# Substitutions in an antibody Fv against a Hymenobacter DUF4296 protein

The antibody Fv covers a mostly helical surface of a DUF4296 domain-containing protein from Hymenobacter. Aromatic and aliphatic side chains share this surface with acidic residues and several arginines.

Target: MKNRFVLLLFLLSGIVGACQKPEDVVPPRQLVPQNKMVSLLADIHILESRVDAAALPTDSARALFRQQQQQLFKRYDVTDSSFRQSYRYYAVHGKDLDDIYKTVVDTLSKREIRLGGHPE

Starting Fv: VH: QVQLQQSGPRLVRPSQTLSLTCAISGDSISSRLSLSSWIRQSPSRGLEWLGRTNSYYSRNDDYAVSVKSRITVNPDTSRNQFTLQLNSVTPEDTALYYCAREYRFFLFWPSHILYWGQGTLVTVSS VL: QSALTQPASVSGSPGQSITISCTGTSSDVGSDDDVSWYQQHPDKAPKVLLYEVNIRASGVSSRFSGSKSGNTASLTISGLQAEDQADYHCSSYGKYGIIVFGGGTKLTVL

The predicted pose of the binder on its target:
């Protein structure tokens, strides 16, 4: 059921943050460190895949994703605001986001192998 | 760099189908993190979001309740464009129609309208 | 009737600051940080100023800032300039993933 196309799309540039010049984006007060960002992003993309596989109506899928994402933020001791601002900061500094996502892709590949017969 | 160019007729008769086209340059319609939408503007109702196509999950496009029974937004990935079809129009559908591109970070994250087409004034009258 | 409430008009003099409100419900403005603001000059398409409450779009002056408290979002324009005279619209995600707009605010620079 779950396709590998999710990993292919992670490397796309040109999202909202990438349209801003680096000097126009101030680092957030609580910048999420890159290593924590990698782990958090990996878990968020796994959550995306699980919600997508549930084939829920759109409103139900959004509600479930939001609820579970808040649990991830709490587990990682980050706020929604600090995550959003940190992601945009790394996105504007494009090389940083590319480095993060190279590691995220590797992490997801390892988790896919490990998760093939085991729960996360 | 992303540009949206609209085309289509400016006069439509009541009960006919309003069809508009939006061509995208500087970005791909097939991006998982982008969506294609239509908005209209009239003096009486202001800005009114009509609907979007999610080309990645096109099985469940989103439409505003007010037009849901009459509207379709269709991607044409081979031409990098998308269309609006609004069936059974009445004079109340007279408006300035905009195509737009919405962007999101994650599949289920709220999207934001970042780019607008130039607008097409469509008059529905006999 | 627009889903979000904005004042019909506001005015200010050059150099002043003005604030435009956008009031919705707990299901839209109050639900998530998904409020956007658009500037529209006469006979032009809207242009995004802010998204996610307070994030400026590329090329938008730092004179534009946004905030939200409860079910009300606010756009503040500091150091008002003649070119700021325009219509200003807010939007938010509503129920069923649709986007809802405010009625718009005409800003006059005196």

Every structure here is computed, and every statement about binding rests on a prediction rather than a measurement. Numbering runs sequentially along each chain, not by an antibody scheme.

At the start, heavy-chain F105, F106, L107, F108 and W109 in CDR-H3 lie against the target's helices. Salt bridges join heavy-chain R32 to target E48, light-chain D32 to target R66, and light-chain E52 to target R84 and R88. Each design is compared with the baseline, the best design so far.

## Heavy-chain Y103I and light-chain Y93T

Heavy-chain Y103I with light-chain Y93T is predicted to be neutral. Heavy-chain position 103 has no stable contact with either side chain, and light-chain Y93 gives up only a glancing touch on target R62. The starting Fv remains the baseline.

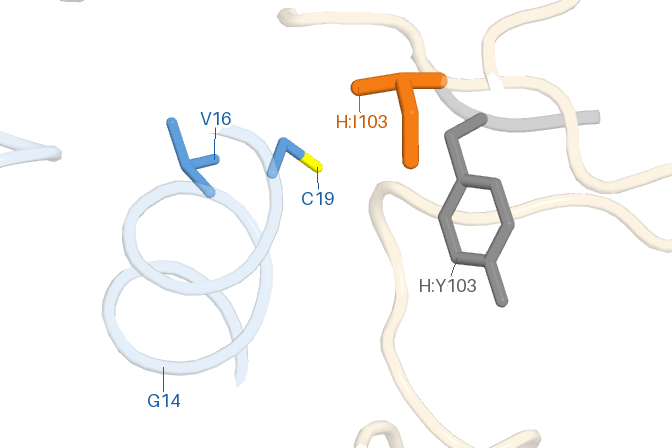
Heavy-chain Y103I, with the old side chain gray, the new one orange, and target G14, V16 and C19 blue. Throughout, dashed lines are the polar contacts of just the one model drawn; the discussion ignores those that don't recur across predictions.

## Heavy-chain R32G and light-chain D32Q

The pairing of heavy-chain R32G and light-chain D32Q is predicted to be tolerated, without gain. The salt bridges to target E48 and R66 disappear, although the glutamine still rests against R66 and heavy-chain L114 picks up target C19. Neither bridge seems essential here.

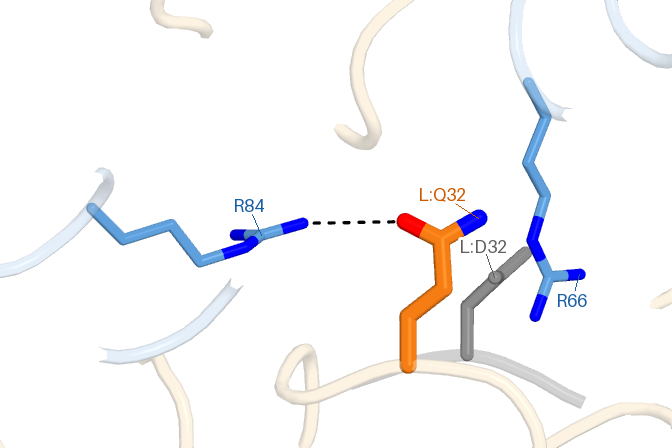
Light-chain D32Q with target R66 and R84.

## Heavy-chain Y115R

Heavy-chain Y115R leaves predicted binding about the same. Neither side chain at this CDR-H3 position holds a contact with the target, so the new charge presumably has little to act on.

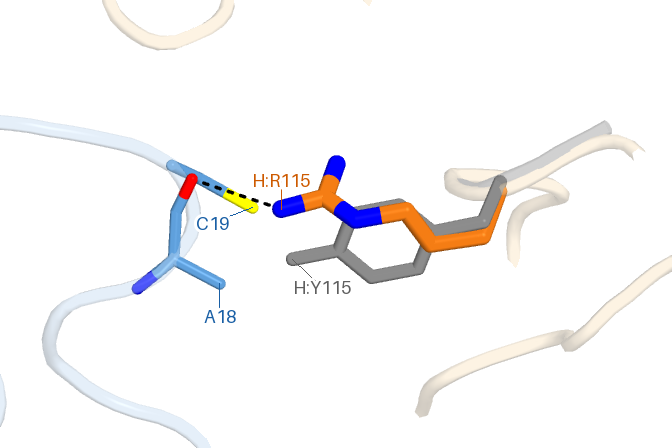
Heavy-chain Y115R with target A18 and C19.

## Light-chain S58L/G97Q

The predicted effect of light-chain S58L/G97Q is neutral. In CDR-L2, position 58 loses target C19, while the new CDR-L3 glutamine settles against target T58 and R62. The pose shifts, separating target R62 from both its partner heavy-chain D62 and the like-charged heavy-chain R52. Gains and losses may cancel, and the baseline stays.

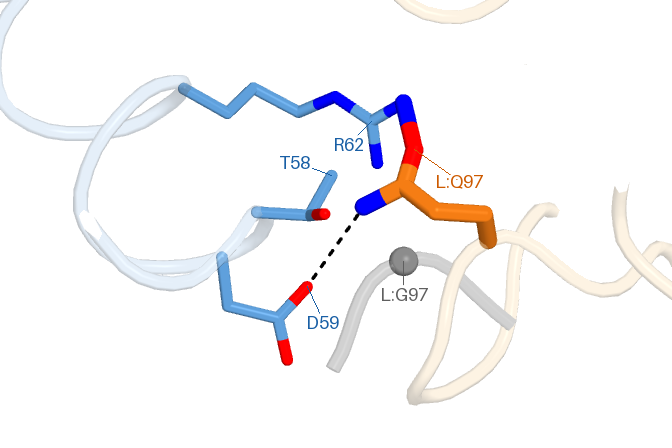
Light-chain G97Q with target T58, D59 and R62.

## Light-chain S31R/Y96G

With light-chain S31R/Y96G, the Fv is predicted to bind more tightly, and this design becomes the baseline. In CDR-L3, Y96 lies against target D59 and makes a backbone hydrogen bond to target R62; the glycine makes one to D59 instead. In CDR-L1, a serine that grazes target R66 becomes an arginine near target R62, normally an unfavorable pairing.

Target R62 also changes partners, leaving heavy-chain D62 and R52 for salt bridges with light-chain D32 and D34, while light-chain D32 releases target R66. This acidic setting may outweigh the added positive charge, but neither substitution can be credited alone.

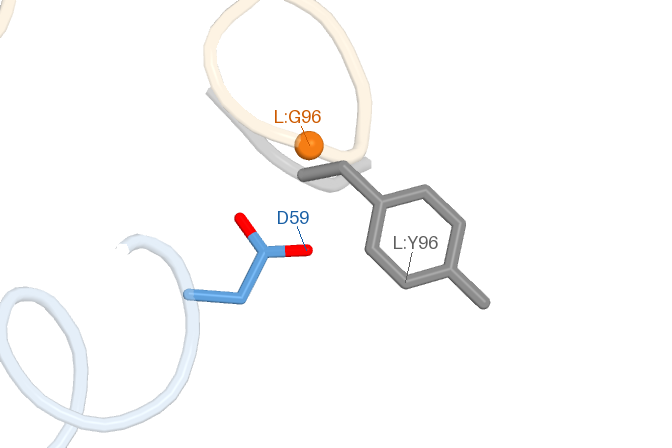
Light-chain Y96G with target D59.

## Heavy-chain R32H/Y57A

Heavy-chain R32H/Y57A is predicted to be neutral and is not kept. The CDR-H1 histidine exchanges the salt bridge to target E48 for contact with target L7, L8 and L11, which may compensate. The CDR-H2 tyrosine only brushes target D52 in this baseline, so alanine has little to lose.

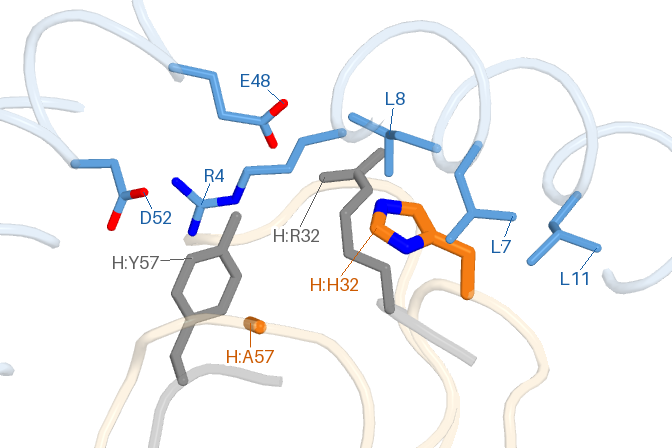
Heavy-chain R32H/Y57A with target residues including L7, L8, L11, E48 and D52.

## Heavy-chain F105R and light-chain Y93E

Combining heavy-chain F105R with light-chain Y93E is predicted to make little difference. The arginine keeps the phenylalanine's contact with target Y87 but loses R88, and the glutamate turns simple contact with target R62 into a salt bridge. As the pose shifts, light-chain D32 regains target R66, while light-chain D34 and E52 lose their bridges to target R62 and R84, respectively. Charge pairs seem merely redistributed, and the baseline stays.

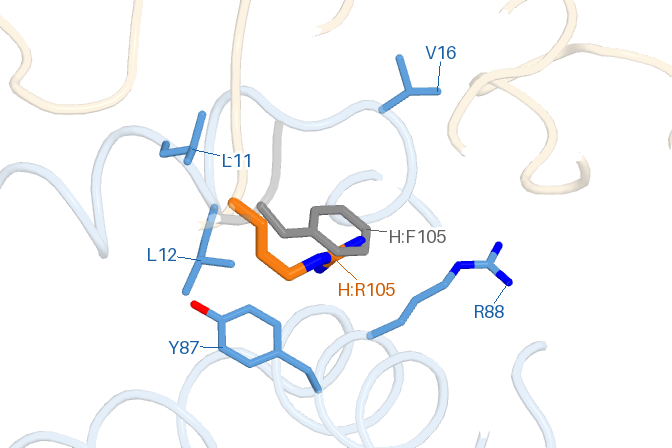
Heavy-chain F105R with target residues including Y87 and R88.

## Heavy-chain L33S/F105Y

Heavy-chain L33S/F105Y is predicted to be beneficial, and both substitutions join the baseline. The CDR-H1 leucine only skims target I15, and the serine has no stable contact. The ring at heavy-chain position 105 stays on target Y87 and exchanges target R88 for R84, while light-chain D32 recovers its bridge to target R66. Tyrosine may suit this site because it adds a polar hydroxyl among arginines, though removing a largely unused leucine could also matter.

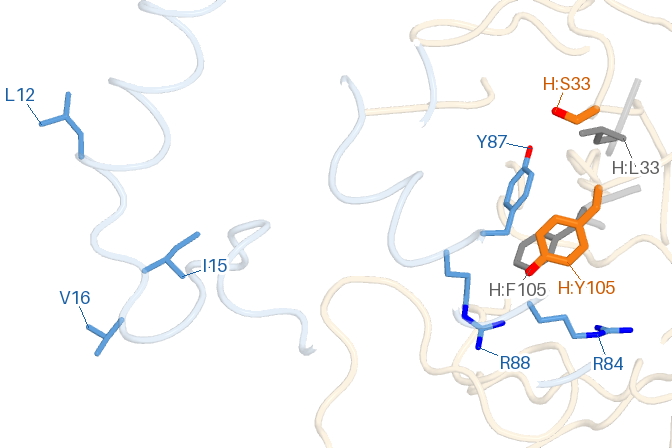
Heavy-chain L33S/F105Y with target residues including I15, R84, Y87 and R88.

## Heavy-chain R32L/F108L

The predicted effect of heavy-chain R32L/F108L is negative. Position 32 gives up its bridge to target E48 for a faint contact with target L11. Heavy-chain F108 spans target E48, V51, D52, A61 and F65; the smaller leucine loses D52 and A61, although it adds a backbone hydrogen bond to E48. Since earlier designs tolerate losing heavy-chain R32, the missing ring is the likelier cause, but it is not tested alone.

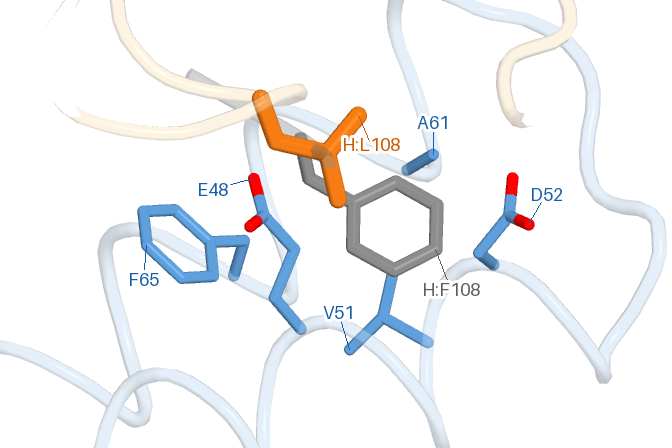
Heavy-chain F108L with target E48, V51, D52, A61 and F65.

## Heavy-chain R59N and light-chain G96N

Heavy-chain R59N with light-chain G96N is predicted to be tolerated, leaving the baseline in place. The CDR-H2 arginine's fleeting contacts with target D52, L56, P57 and A61 vanish. The light-chain asparagine preserves the backbone hydrogen bond to target D59 and also leans against that residue, so the bond does not require glycine.

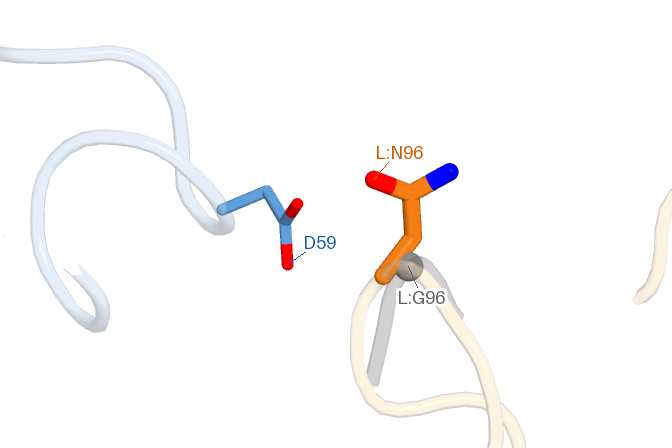
Light-chain G96N with target D59, the old binder laid onto the new pose.

## Heavy-chain R59A

Heavy-chain R59A is predicted to be deleterious. Alanine loses the same marginal contacts as asparagine, so contacts at this position do not explain the difference. A polar side chain may matter here, or light-chain G96N may offset a loss in the preceding design.

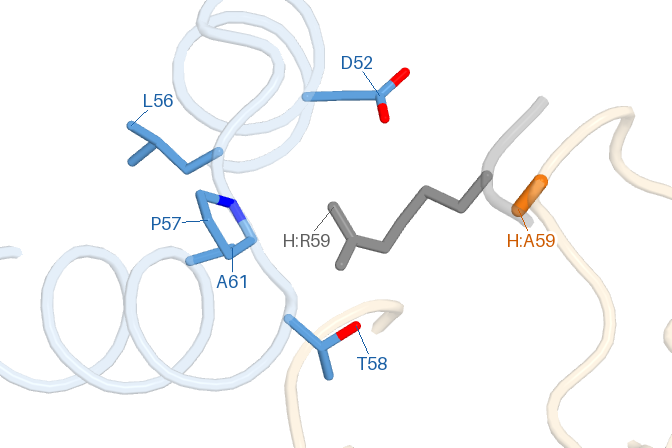
Heavy-chain R59A with target D52, L56, P57, T58 and A61.

## Heavy-chain Y105H and light-chain Y93L

The design carrying heavy-chain Y105H and light-chain Y93L is predicted to bind more weakly. Histidine retains target Y87 but loses R84, and leucine scarcely reaches target R62, against which the light-chain tyrosine rests. Heavy-chain W109 gains a hydrogen bond to target Q69, apparently too little to make up for it. Reduced contact with either arginine could be responsible.

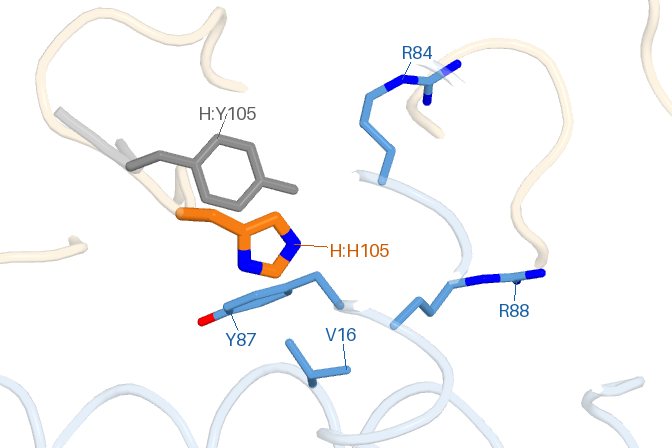
Heavy-chain Y105H with target V16, R84, Y87 and R88.

## Light-chain D32W/E52Y

Light-chain D32W/E52Y is predicted to be neutral and is not carried forward. Salt bridges to target R62, R66, R84 and R88 give way to tryptophan lying against R66 and tyrosine against R84. The pose shifts: light-chain G96 loses its bond to target D59, while heavy-chain Y57 and R59 gain hydrogen bonds to target D52 and T58. Aromatic rings can interact favorably with arginine, which may help offset the lost charge pairs.

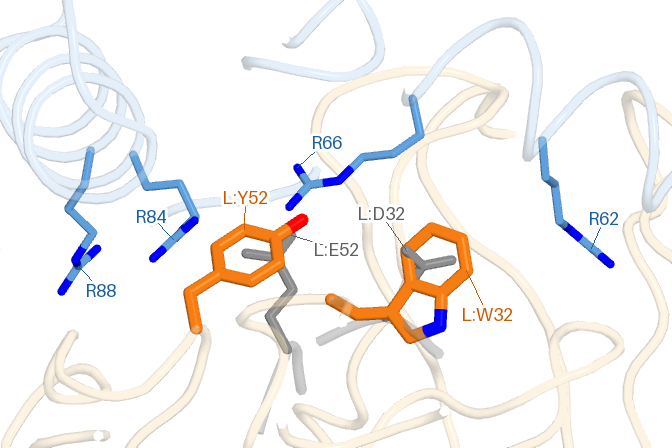
Light-chain D32W/E52Y with target R62, R66, R84 and R88.

## Heavy-chain F108H and light-chain R31E

Together, heavy-chain F108H and light-chain R31E are predicted to be damaging. The histidine keeps target A61 and F65 and adds R62, but loses E48, V51 and D52. Light-chain R31, which in this baseline bridges to target D59 and rests on target R62, becomes a glutamate without a stable partner. Light-chain D32 also comes near the like-charged target D80. Poorer packing and poorer charge matching are both plausible causes.

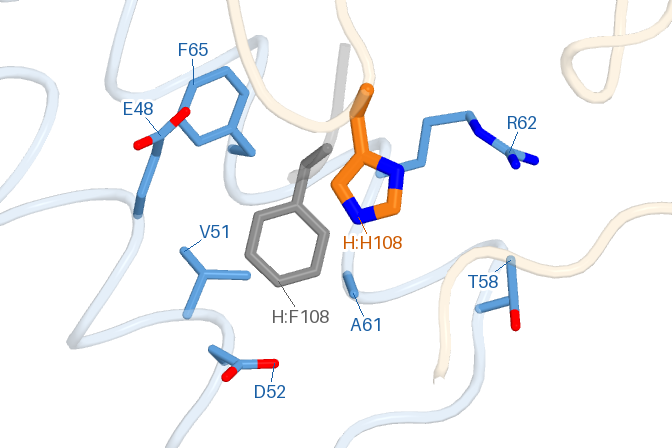
Heavy-chain F108H with target residues including E48, V51, D52, A61, R62 and F65.

## Heavy-chain W109E

Heavy-chain W109E is predicted to be strongly advantageous and becomes the baseline. The tryptophan contacts target F65, Q69, F73, F83 and R84. Glutamate keeps F65, forms a hydrogen bond with Q69 and makes a salt bridge with R84, which light-chain E52 releases. Despite its phenylalanines, this site appears to reward matching its polar groups more than covering it with a large ring.

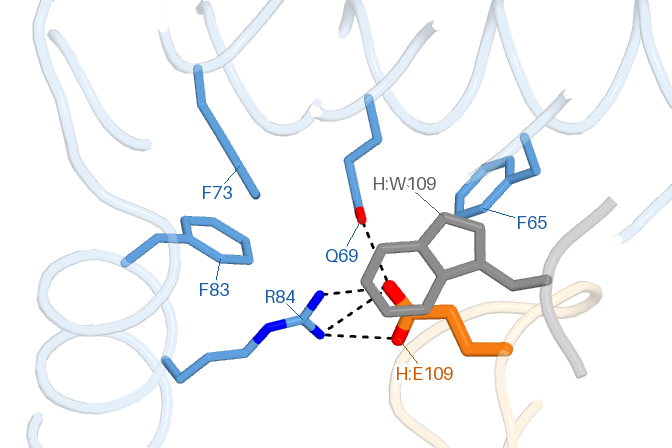
Heavy-chain W109E with target F65, Q69, F73, F83 and R84.

## Heavy-chain F108N and light-chain I55T

For heavy-chain F108N with light-chain I55T, the predicted effect is neutral, and the baseline stays. Asparagine keeps target A61 and F65 but loses E48, V51 and D52, while threonine, like isoleucine, lies against target R88. Elsewhere, heavy-chain L107 reaches target D52, heavy-chain Y115 hydrogen-bonds to the backbone of target C19, and light-chain S58 hydrogen-bonds to target D24. These gains may compensate, and the ring seems replaceable in this setting.

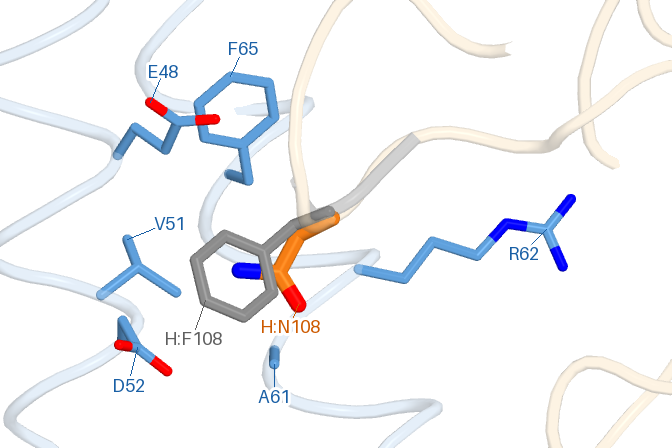
Heavy-chain F108N with target E48, V51, D52, A61, R62 and F65.

## Heavy-chain L33S/F105Y/W109E with light-chain S31R/Y96G

The best design carries heavy-chain L33S/F105Y/W109E and light-chain S31R/Y96G. It is predicted to bind far more tightly than the starting Fv, and its interface is modelled with confidence.

Final Fv: VH: QVQLQQSGPRLVRPSQTLSLTCAISGDSISSRSSLSSWIRQSPSRGLEWLGRTNSYYSRNDDYAVSVKSRITVNPDTSRNQFTLQLNSVTPEDTALYYCAREYRYFLFEPSHILYWGQGTLVTVSS VL: QSALTQPASVSGSPGQSITISCTGTSSDVGRDDDVSWYQQHPDKAPKVLLYEVNIRASGVSSRFSGSKSGNTASLTISGLQAEDQADYHCSSYGKGGIIVFGGGTKLTVL

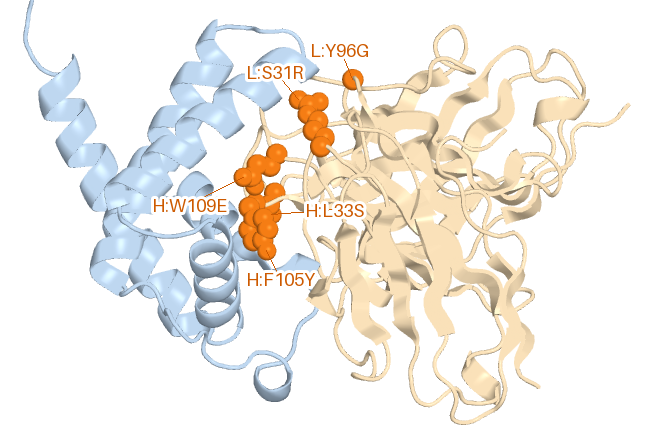
The final complex, with the target pale blue, the Fv pale orange and the side chains that differ from the start as orange spheres.

## What this target wants from a binder

The predictions favor a CDR-H3 with a hydrophobic center and polar flanks. Heavy-chain F106 sits against target L41, I44, H45, E48, F65 and F83, and heavy-chain L107 makes a backbone hydrogen bond to target E48, though neither is tested by substitution. Phenylalanine at heavy-chain position 108 covers more of the adjoining patch than the alternatives tried. On the flanks, heavy-chain Y105 lies on target R84 and Y87 and hydrogen-bonds to R88 in the final model. The clearest preference is for glutamate at heavy-chain position 109, facing target Q69 and R84.

In the favored design, light-chain D32 and D34 offer acidic partners to target R62, light-chain D32 also serves target R66, and light-chain E52 pairs with target R88. Light-chain R31 and G96, favored as a pair, engage target R62 and D59. Individual salt bridges are often exchangeable, and adding one does not guarantee a predicted gain.

The predictions argue against alanine at heavy-chain position 59. With less certainty, because the substitutions come in pairs, they also disfavor heavy-chain R32L/F108L, heavy-chain F108H with charge reversal at light-chain position 31, and shrinking the tyrosines through heavy-chain Y105H with light-chain Y93L.